A binder for this site on bacterial L-2-amino-thiazoline-4-carboxylic acid hydrolase faces a problem of mixed chemistry. The largely helical surface places aliphatic and aromatic side chains beside acidic and basic ones, so covering its nonpolar parts risks stripping water from a charge without offering it a partner. We start from an 81-residue minibinder and compare each variant with the working design, the best found so far. Every structure here is modeled, and every verdict on binding is a prediction drawn from a computed interface, with nothing measured.

Target sequence: MDESKKIKLLSNILRASHFEWRRAALKTNPGQDPMELIGAFWTEVAIDTARFYARNIDPKGDVARQFADLFVGSSQAMDEDCTYTGVDEAGCHTVTHTDCPWYHWHKKEGLLAEDRPGCDRWLEKTAAEVNAALGTCIRFATDETIPDGGAVCRRRFWVEG

Starting binder: NRRRDRFYRALSPRDRERLDNQLRFYRMMARTAREDYERARRDGTRPEPPFSFEALLLAAALLLSTGDASLEDIAAILFGR

Folding the sequences together gives this model.
Amino acid sequence: MDESKKIKLLSNILRASHFEWRRAALKTNPGQDPMELIGAFWTEVAIDTARFYARNIDPKGDVARQFADLFVGSSQAMDEDCTYTGVDEAGCHTVTHTDCPWYHWHKKEGLLAEDRPGCDRWLEKTAAEVNAALGTCIRFATDETIPDGGAVCRRRFWVEG
Amino acid sequence: NRRRDRFYRALSPRDRERLDNQLRFYRMMARTAREDYERARRDGTRPEPPFSFEALLLAAALLLSTGDASLEDIAAILFGR
Repeated sequence: MDESKKIKLLSNILRASHFEWRRAALKTNPGQDPMELIGAFWTEVAIDTARFYARNIDPKGDVARQFADLFVGSSQAMDEDCTYTGVDEAGCHTVTHTDCPWYHWHKKEGLLAEDRPGCDRWLEKTAAEVNAALGTCIRFATDETIPDGGAVCRRRFWVEG
Repeated sequence: NRRRDRFYRALSPRDRERLDNQLRFYRMMARTAREDYERARRDGTRPEPPFSFEALLLAAALLLSTGDASLEDIAAILFGR
């Protein structure tokens, strides 16, 4: 099996595991709010991810650009179609997903309503943890998402202040 | 490795670049984890992985399959050994 097929297979096994754990948790605690559950999950992923990001950001450089580059890299590592798409008119670094396996997985599970909130929670917490570790003020905004009916997922990153 | 080199060269330029970026990122993840485990060992503290376990497992499996890391390196990354 070639490397590209292994990446696709393993990344999809990881995505499948998310929905299996979600189902198991909700069956175990039927009164659990699903949005609180997936928020907690993506929070834990973000805490771990932010330790990696903080170790690989030079705080003397353009930290918002470096954060955006790491977001692209980690997205590609999960076999997502994600690229850095330049600086917009406001000077913000932009990142675009033209396709995302998380969208297709949420769609087939009937859980599209969880897709954007999960991704945004992850980004919010990852940025917050990196900012705490480095004393930075990296901010982001989500301009468009595929789960909301958009053609792409598009996010902007900048330094506040 | 010669078999990996032949497969790699058969990829389109776009697919080759994508795979190169993915493998580069996995190597960065592995290096960061190893450095953190080594620091924790020197300091006598409990190591904490810098990524989700699932992401480290993916990185380890891919690096092992390409021959870029030994089983000993993978054990160090995943289990602090």

## Variant 1

If L19->A and M29->L are introduced into the binder, the predicted verdict for binding is severe impairment. Both sit in helix 2, where L19 rests against target E3 and M29 against target F52. The variant cannot be placed with confidence. Alanine's short reach or leucine's branching may spoil the fit, and we keep the starting design.

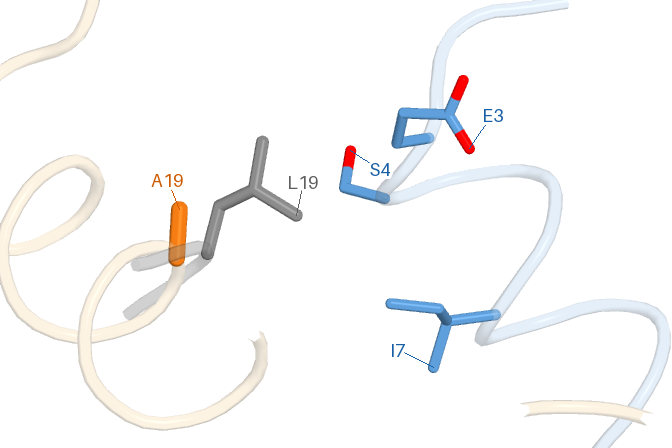
L19->A near target E3, S4 and I7, with the old side chain gray, the new one orange and target residues blue. Only one of the repeated predictions is pictured each time, with dashes for its possible hydrogen bonds; the text counts only contacts that most of the models share.

## Variant 2

Summary for F7->Y, Y26->D, M28->R and P50->Q: a major predicted setback. Originally, binder F7 in helix 1 touches target D2, and loop residue P50 grazes the site. In helix 2, Y26 covers target I7 and A77 and hydrogen-bonds to the A77 backbone, while M28 meets target F52 and N56. No reliable pose emerges. Putting charges against these largely nonpolar partners is a plausible cause.

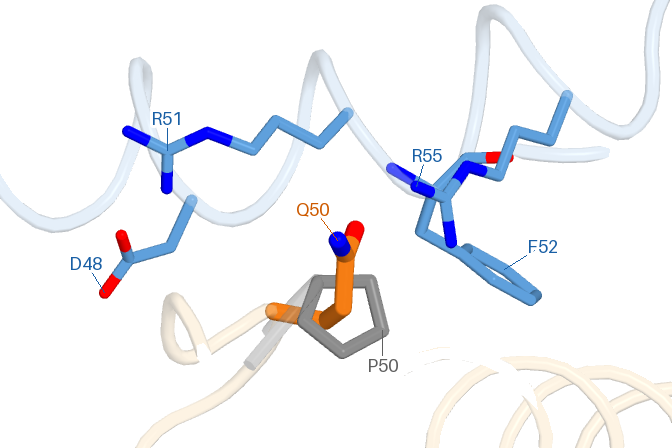
P50->Q near target D48, R51, F52 and R55.

## Variant 3

With Q22->I and D36->Y, engagement with the target likely fades sharply. In binder helix 2, Q22 hydrogen-bonds to target D79 and the Q76 backbone, and D36 forms a salt bridge with target R55. Isoleucine's side chain cannot hydrogen-bond and tyrosine lacks the charge, which may explain why the model finds no convincing arrangement.

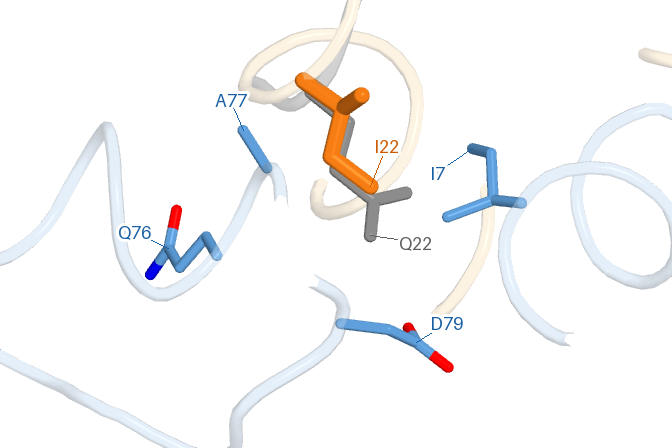
Q22->I, laid onto the earlier design's pose, near target I7, Q76, A77 and D79.

## Variant 4

There is reason to expect that D36->E and P49->R make binding much stronger. The longer E36 preserves the salt bridge to target R55. In the binder loop, R49 keeps proline's backbone hydrogen bond to target R51 and adds a salt bridge to target D48.

Binder E48 loses its salt bridge to target R51, but binder F51, L58 and L62 gain contact with target S74, S11 and E3, respectively. Matching both charges of the target's D48 and R55 may help seat the binder. Both replacements enter the working design.

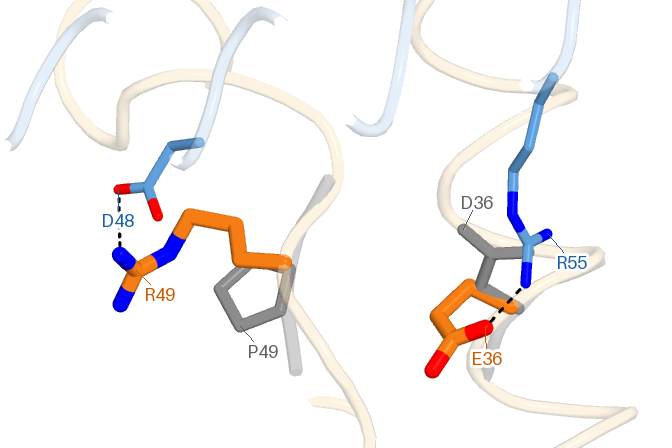
P49->R and D36->E with target D48 and R55.

## Variant 5

If F53->P and T66->R are introduced, the predicted verdict is impairment. Both lie in helix 3. F53 has no stable partner, and proline only brushes target D48. R66 keeps threonine's contact with target E3 and adds a salt bridge, but binder S65 loses its hydrogen bond to that glutamate. Binder F25 and L58 also lose target L70 and S11, respectively. These losses may outweigh the new charge pair.

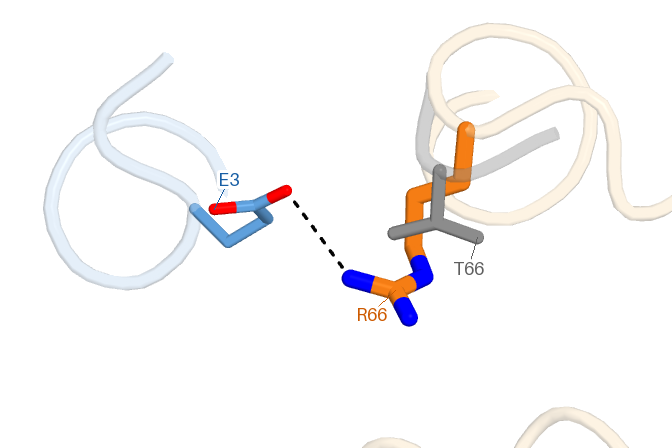
T66->R beside target E3.

## Variant 6

Summary for L19->D, R39->Q, F51->N and L62->K: a large expected setback, with no trustworthy pose. Q39 would relieve the binder's like-charge approach to target R55, but D19 puts an acid where leucine meets target E3. N51 removes the loop's ring from target T49, F52 and S74, and K62 brings charge to helix 3 near target I7. Any of these three could be costly.

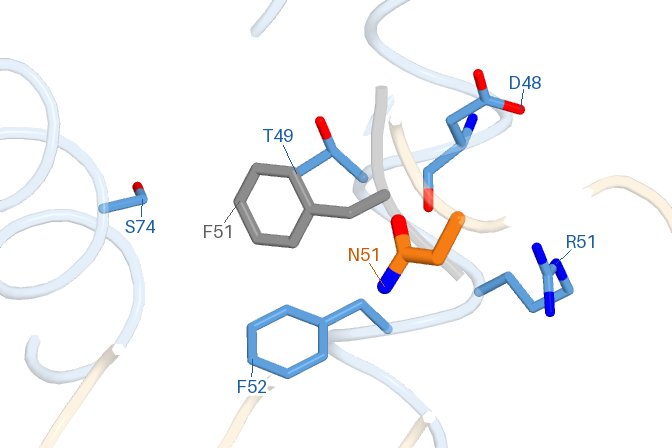
F51->N near target D48, T49, R51, F52 and S74.

## Variant 7

With Y26->M, E48->Q and T66->R, engagement likely fades. Binder M26 still reaches target I7 and A77 but cannot make tyrosine's hydrogen bond, and neighboring F25 loses contact with A77. Q48 lies against target R51 as glutamate does, while R66 again pairs with target E3 as the S65 bond disappears. The looser hold around A77 is a reasonable suspect.

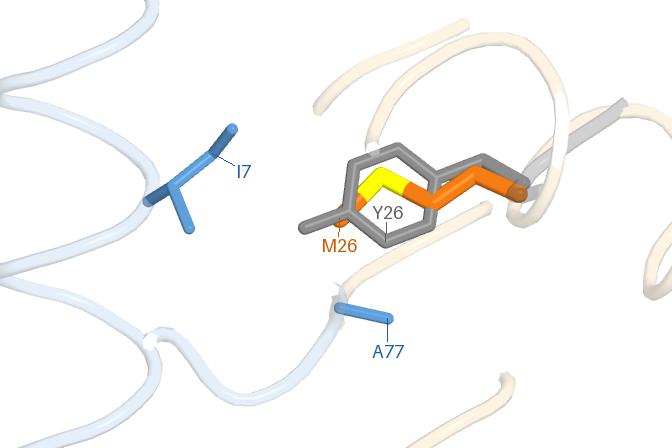
Y26->M with target I7 and A77.

## Variant 8

There is reason to expect that E48->Q, P50->V and L62->I make binding stronger. In the loop, Q48 stays against target R51, where glutamate no longer has a salt bridge to give up. V50 keeps proline's contact with R51 but loses target F52. In helix 3, I62 retains target I7 and exchanges E3 for K6.

Binder R49 gains packing against target D48, while binder L58 leaves target L14. These small shifts do not clearly explain the gain. All three replacements are carried forward.

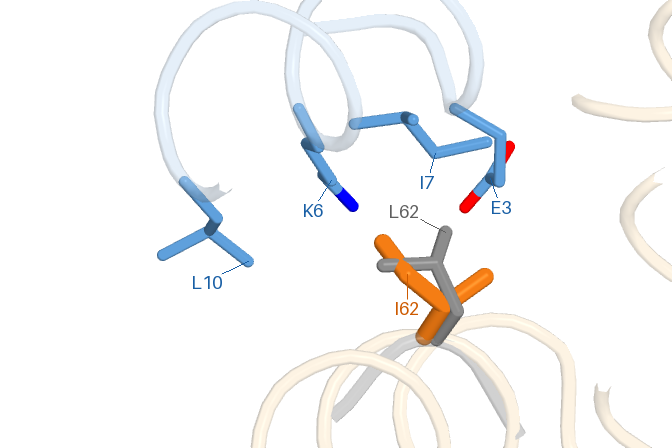
L62->I near target E3, K6, I7 and L10.

## Variant 9

If F53->P, E54->G and T66->R are introduced, the predicted verdict is essentially no change. In helix 3, P53 skims target D48, G54 gives up most of glutamate's contact with target L14, and R66 pairs with target E3. Binder R4 also reaches E3, while binder S65 loses its bond there and V50 leaves target R51. Gains and losses may cancel, and the working design stands.

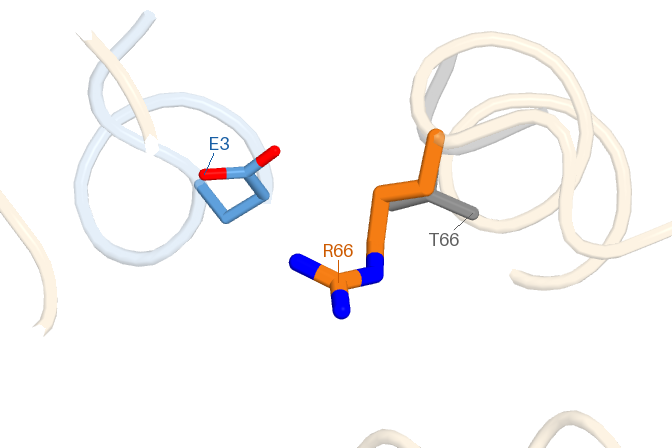
T66->R with target E3.

## Variant 10

Summary for E54->G and T66->R: a neutral change in the prediction. G54 again scarcely reaches target L14, and binder R66 and R4 meet target E3. Binder S65 loses its hydrogen bonds to target E3 and K6. Comparison with variant 9 isolates F53->P, which seems to matter little in this setting, consistent with its marginal contact. Neither replacement is adopted.

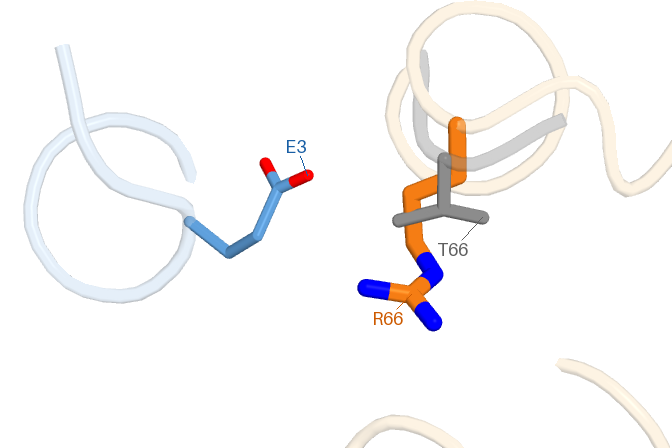
T66->R next to target E3.

## Variant 11

With F7->N, Y26->W, M28->I and R49->Y, engagement likely fades greatly. N7 still touches target D2. W26 covers target I7 and A77 without tyrosine's hydrogen bond, and I28 keeps target F52 but loses N56. Y49 retains the backbone bond to target R51 yet cannot form a salt bridge with target D48. Much of the packing survives, suggesting that the missing polar interactions matter.

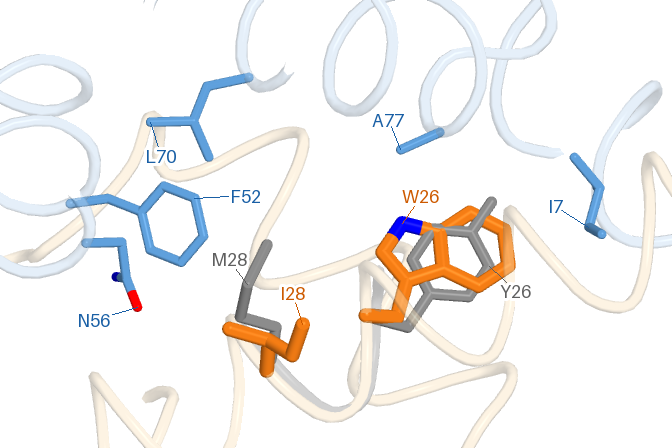
Y26->W and M28->I near target I7, F52, N56, L70 and A77.

## Variant 12

There is reason to expect that L19->M and E36->D make binding weaker. M19 keeps leucine's contact with target E3 and extends to S4, while D36 still lies against target R55 and forms the salt bridge. The contacts do not explain the decline. Glutamate's extra reach might give better geometry, but position 19 changes too.

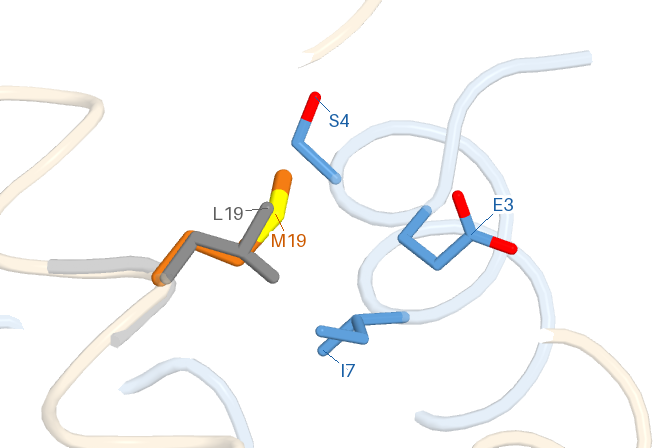
L19->M near target E3, S4 and I7.

## Variant 13

If F25->G and V50->I are introduced, the predicted verdict is severe impairment. Binder F25 spans target F52, G73, S74 and A77, where small side chains leave room for a ring. Glycine removes that ring and tends to destabilize helices, whereas I50 only slightly enlarges the loop residue beside target R51. The variant has no dependable pose, and F25->G is the likelier cause.

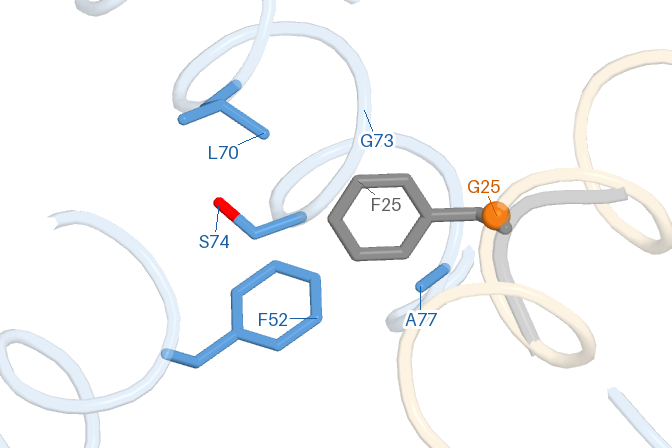
F25->G, laid onto the earlier design's pose, near target F52, L70, G73, S74 and A77.

## Variant 14

Summary for Y26->L and S52->K: a predicted setback. Binder L26 hardly reaches target I7 and A77 and loses the hydrogen bond. In the loop, K52 settles against target V45, which serine only grazes. Binder L58 and I62 gain target L14 and L10, respectively, but apparently this does not compensate. As with methionine and tryptophan, a nonpolar substitute seems to do only part of tyrosine's job.

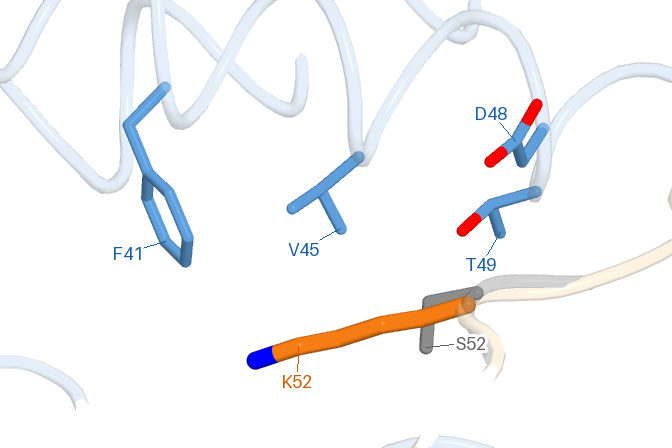
S52->K near target F41, V45, D48 and T49.

## Variant 15

With F7->D, I62->T, T66->R and A69->L, engagement likely intensifies. D7 still touches target D2 despite their like charges, T62 keeps target I7 but releases K6, and loop position 69 has no lasting contact before or after. R66 forms its salt bridge with target E3. Binder R4 and R18 gain packing on target E3 and D79, respectively, while S65 loses its hydrogen bonds.

Because R66 also appears in neutral and poorer variants, its salt bridge alone cannot explain the gain. All four replacements join the working design.

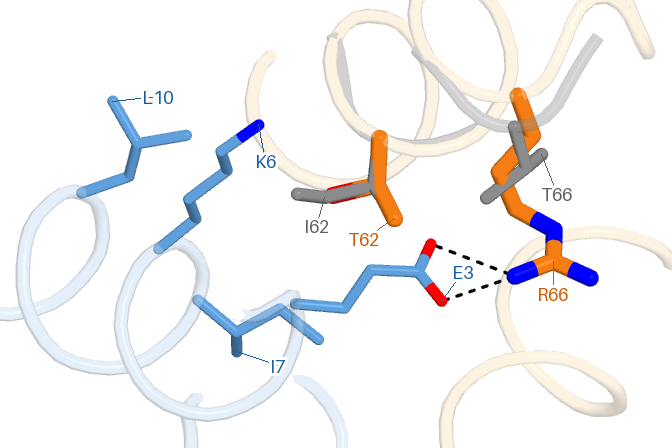
I62->T and T66->R near target E3, K6, I7 and L10.

## Variant 16

There is reason to expect that Q22->H, E36->D and L58->Q make binding much weaker. Binder L58, in helix 3, nestles among target I7, L10, S11 and M78, a mostly nonpolar setting poorly suited to an amide. H22 may miss glutamine's hydrogen bonds to target Q76 and D79, and D36 shortens the reach toward target R55. With no credible pose, these explanations remain tentative.

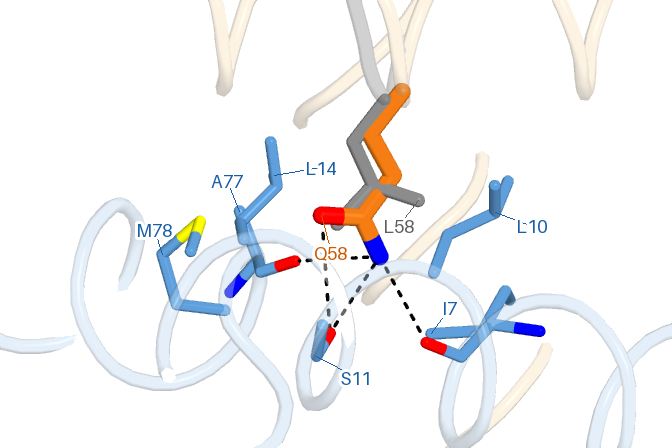
L58->Q near target I7, L10, S11, L14, A77 and M78.

## Variant 17

If D7->R, R49->G and V50->A are introduced, the predicted verdict is marked impairment. R7 touches target D2 but gains no salt bridge. G49 keeps the backbone bond to target R51 while losing both packing and charge pairing with target D48. A50 trades valine's contact with R51 for a backbone hydrogen bond to target F52. As in variant 11, losing R49 is a plausible cause, here perhaps compounded by a more flexible loop.

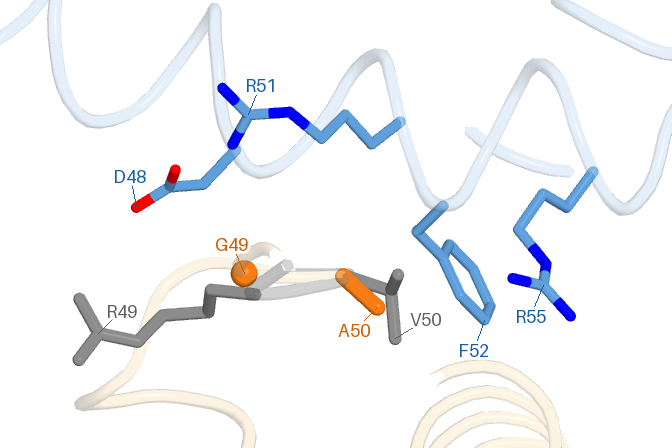
V50->A and R49->G near target D48, R51, F52 and R55.

## What the site asks for

The best design overall is variant 15, predicted to bind far better than the start, with a confidently modeled interface. Relative to the start, it carries F7->D, D36->E, E48->Q, P49->R, P50->V, L62->T, T66->R and A69->L.

Final binder: NRRRDRDYRALSPRDRERLDNQLRFYRMMARTAREEYERARRDGTRPQRVFSFEALLLAAATLLSRGDLSLEDIAAILFGR

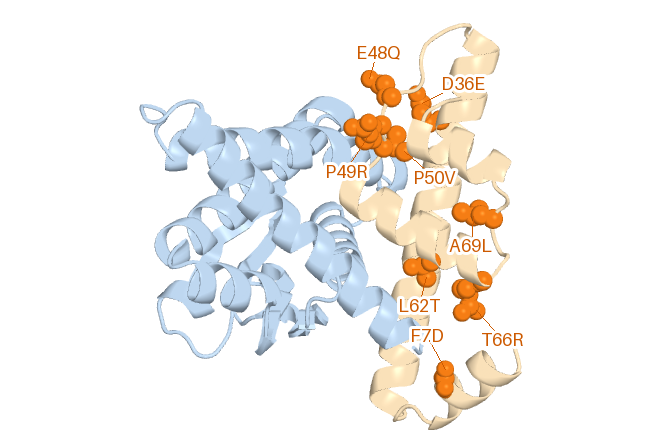
The final complex, with the target pale blue, the binder pale orange and side chains that differ from the start as orange spheres.

Since replacements come in groups, the lessons for single positions are inferences. The predictions favor a nonpolar core: binder F25 over target G73, S74 and A77, binder M28, M29 and F51 around target F52, and binder L58 against target I7, L10 and M78. They favor leucine at binder position 19, and tyrosine at 26, where it combines packing with a hydrogen bond to the target A77 backbone.

Around this core, they favor matched polar partners: binder Q22 for target Q76 and D79, R18 for target D79 and D81, E36 for target R55, and R49 for target D48. Binder R66 complements target E3, though its benefit is uncertain, and positions 53 and 54 appear more tolerant. The changes to avoid, on these predictions, are shrinking the core side chains or making them polar or charged, stripping the hydrogen-bonding groups from binder positions 22 and 26, and removing the charges that face target D48 and R55.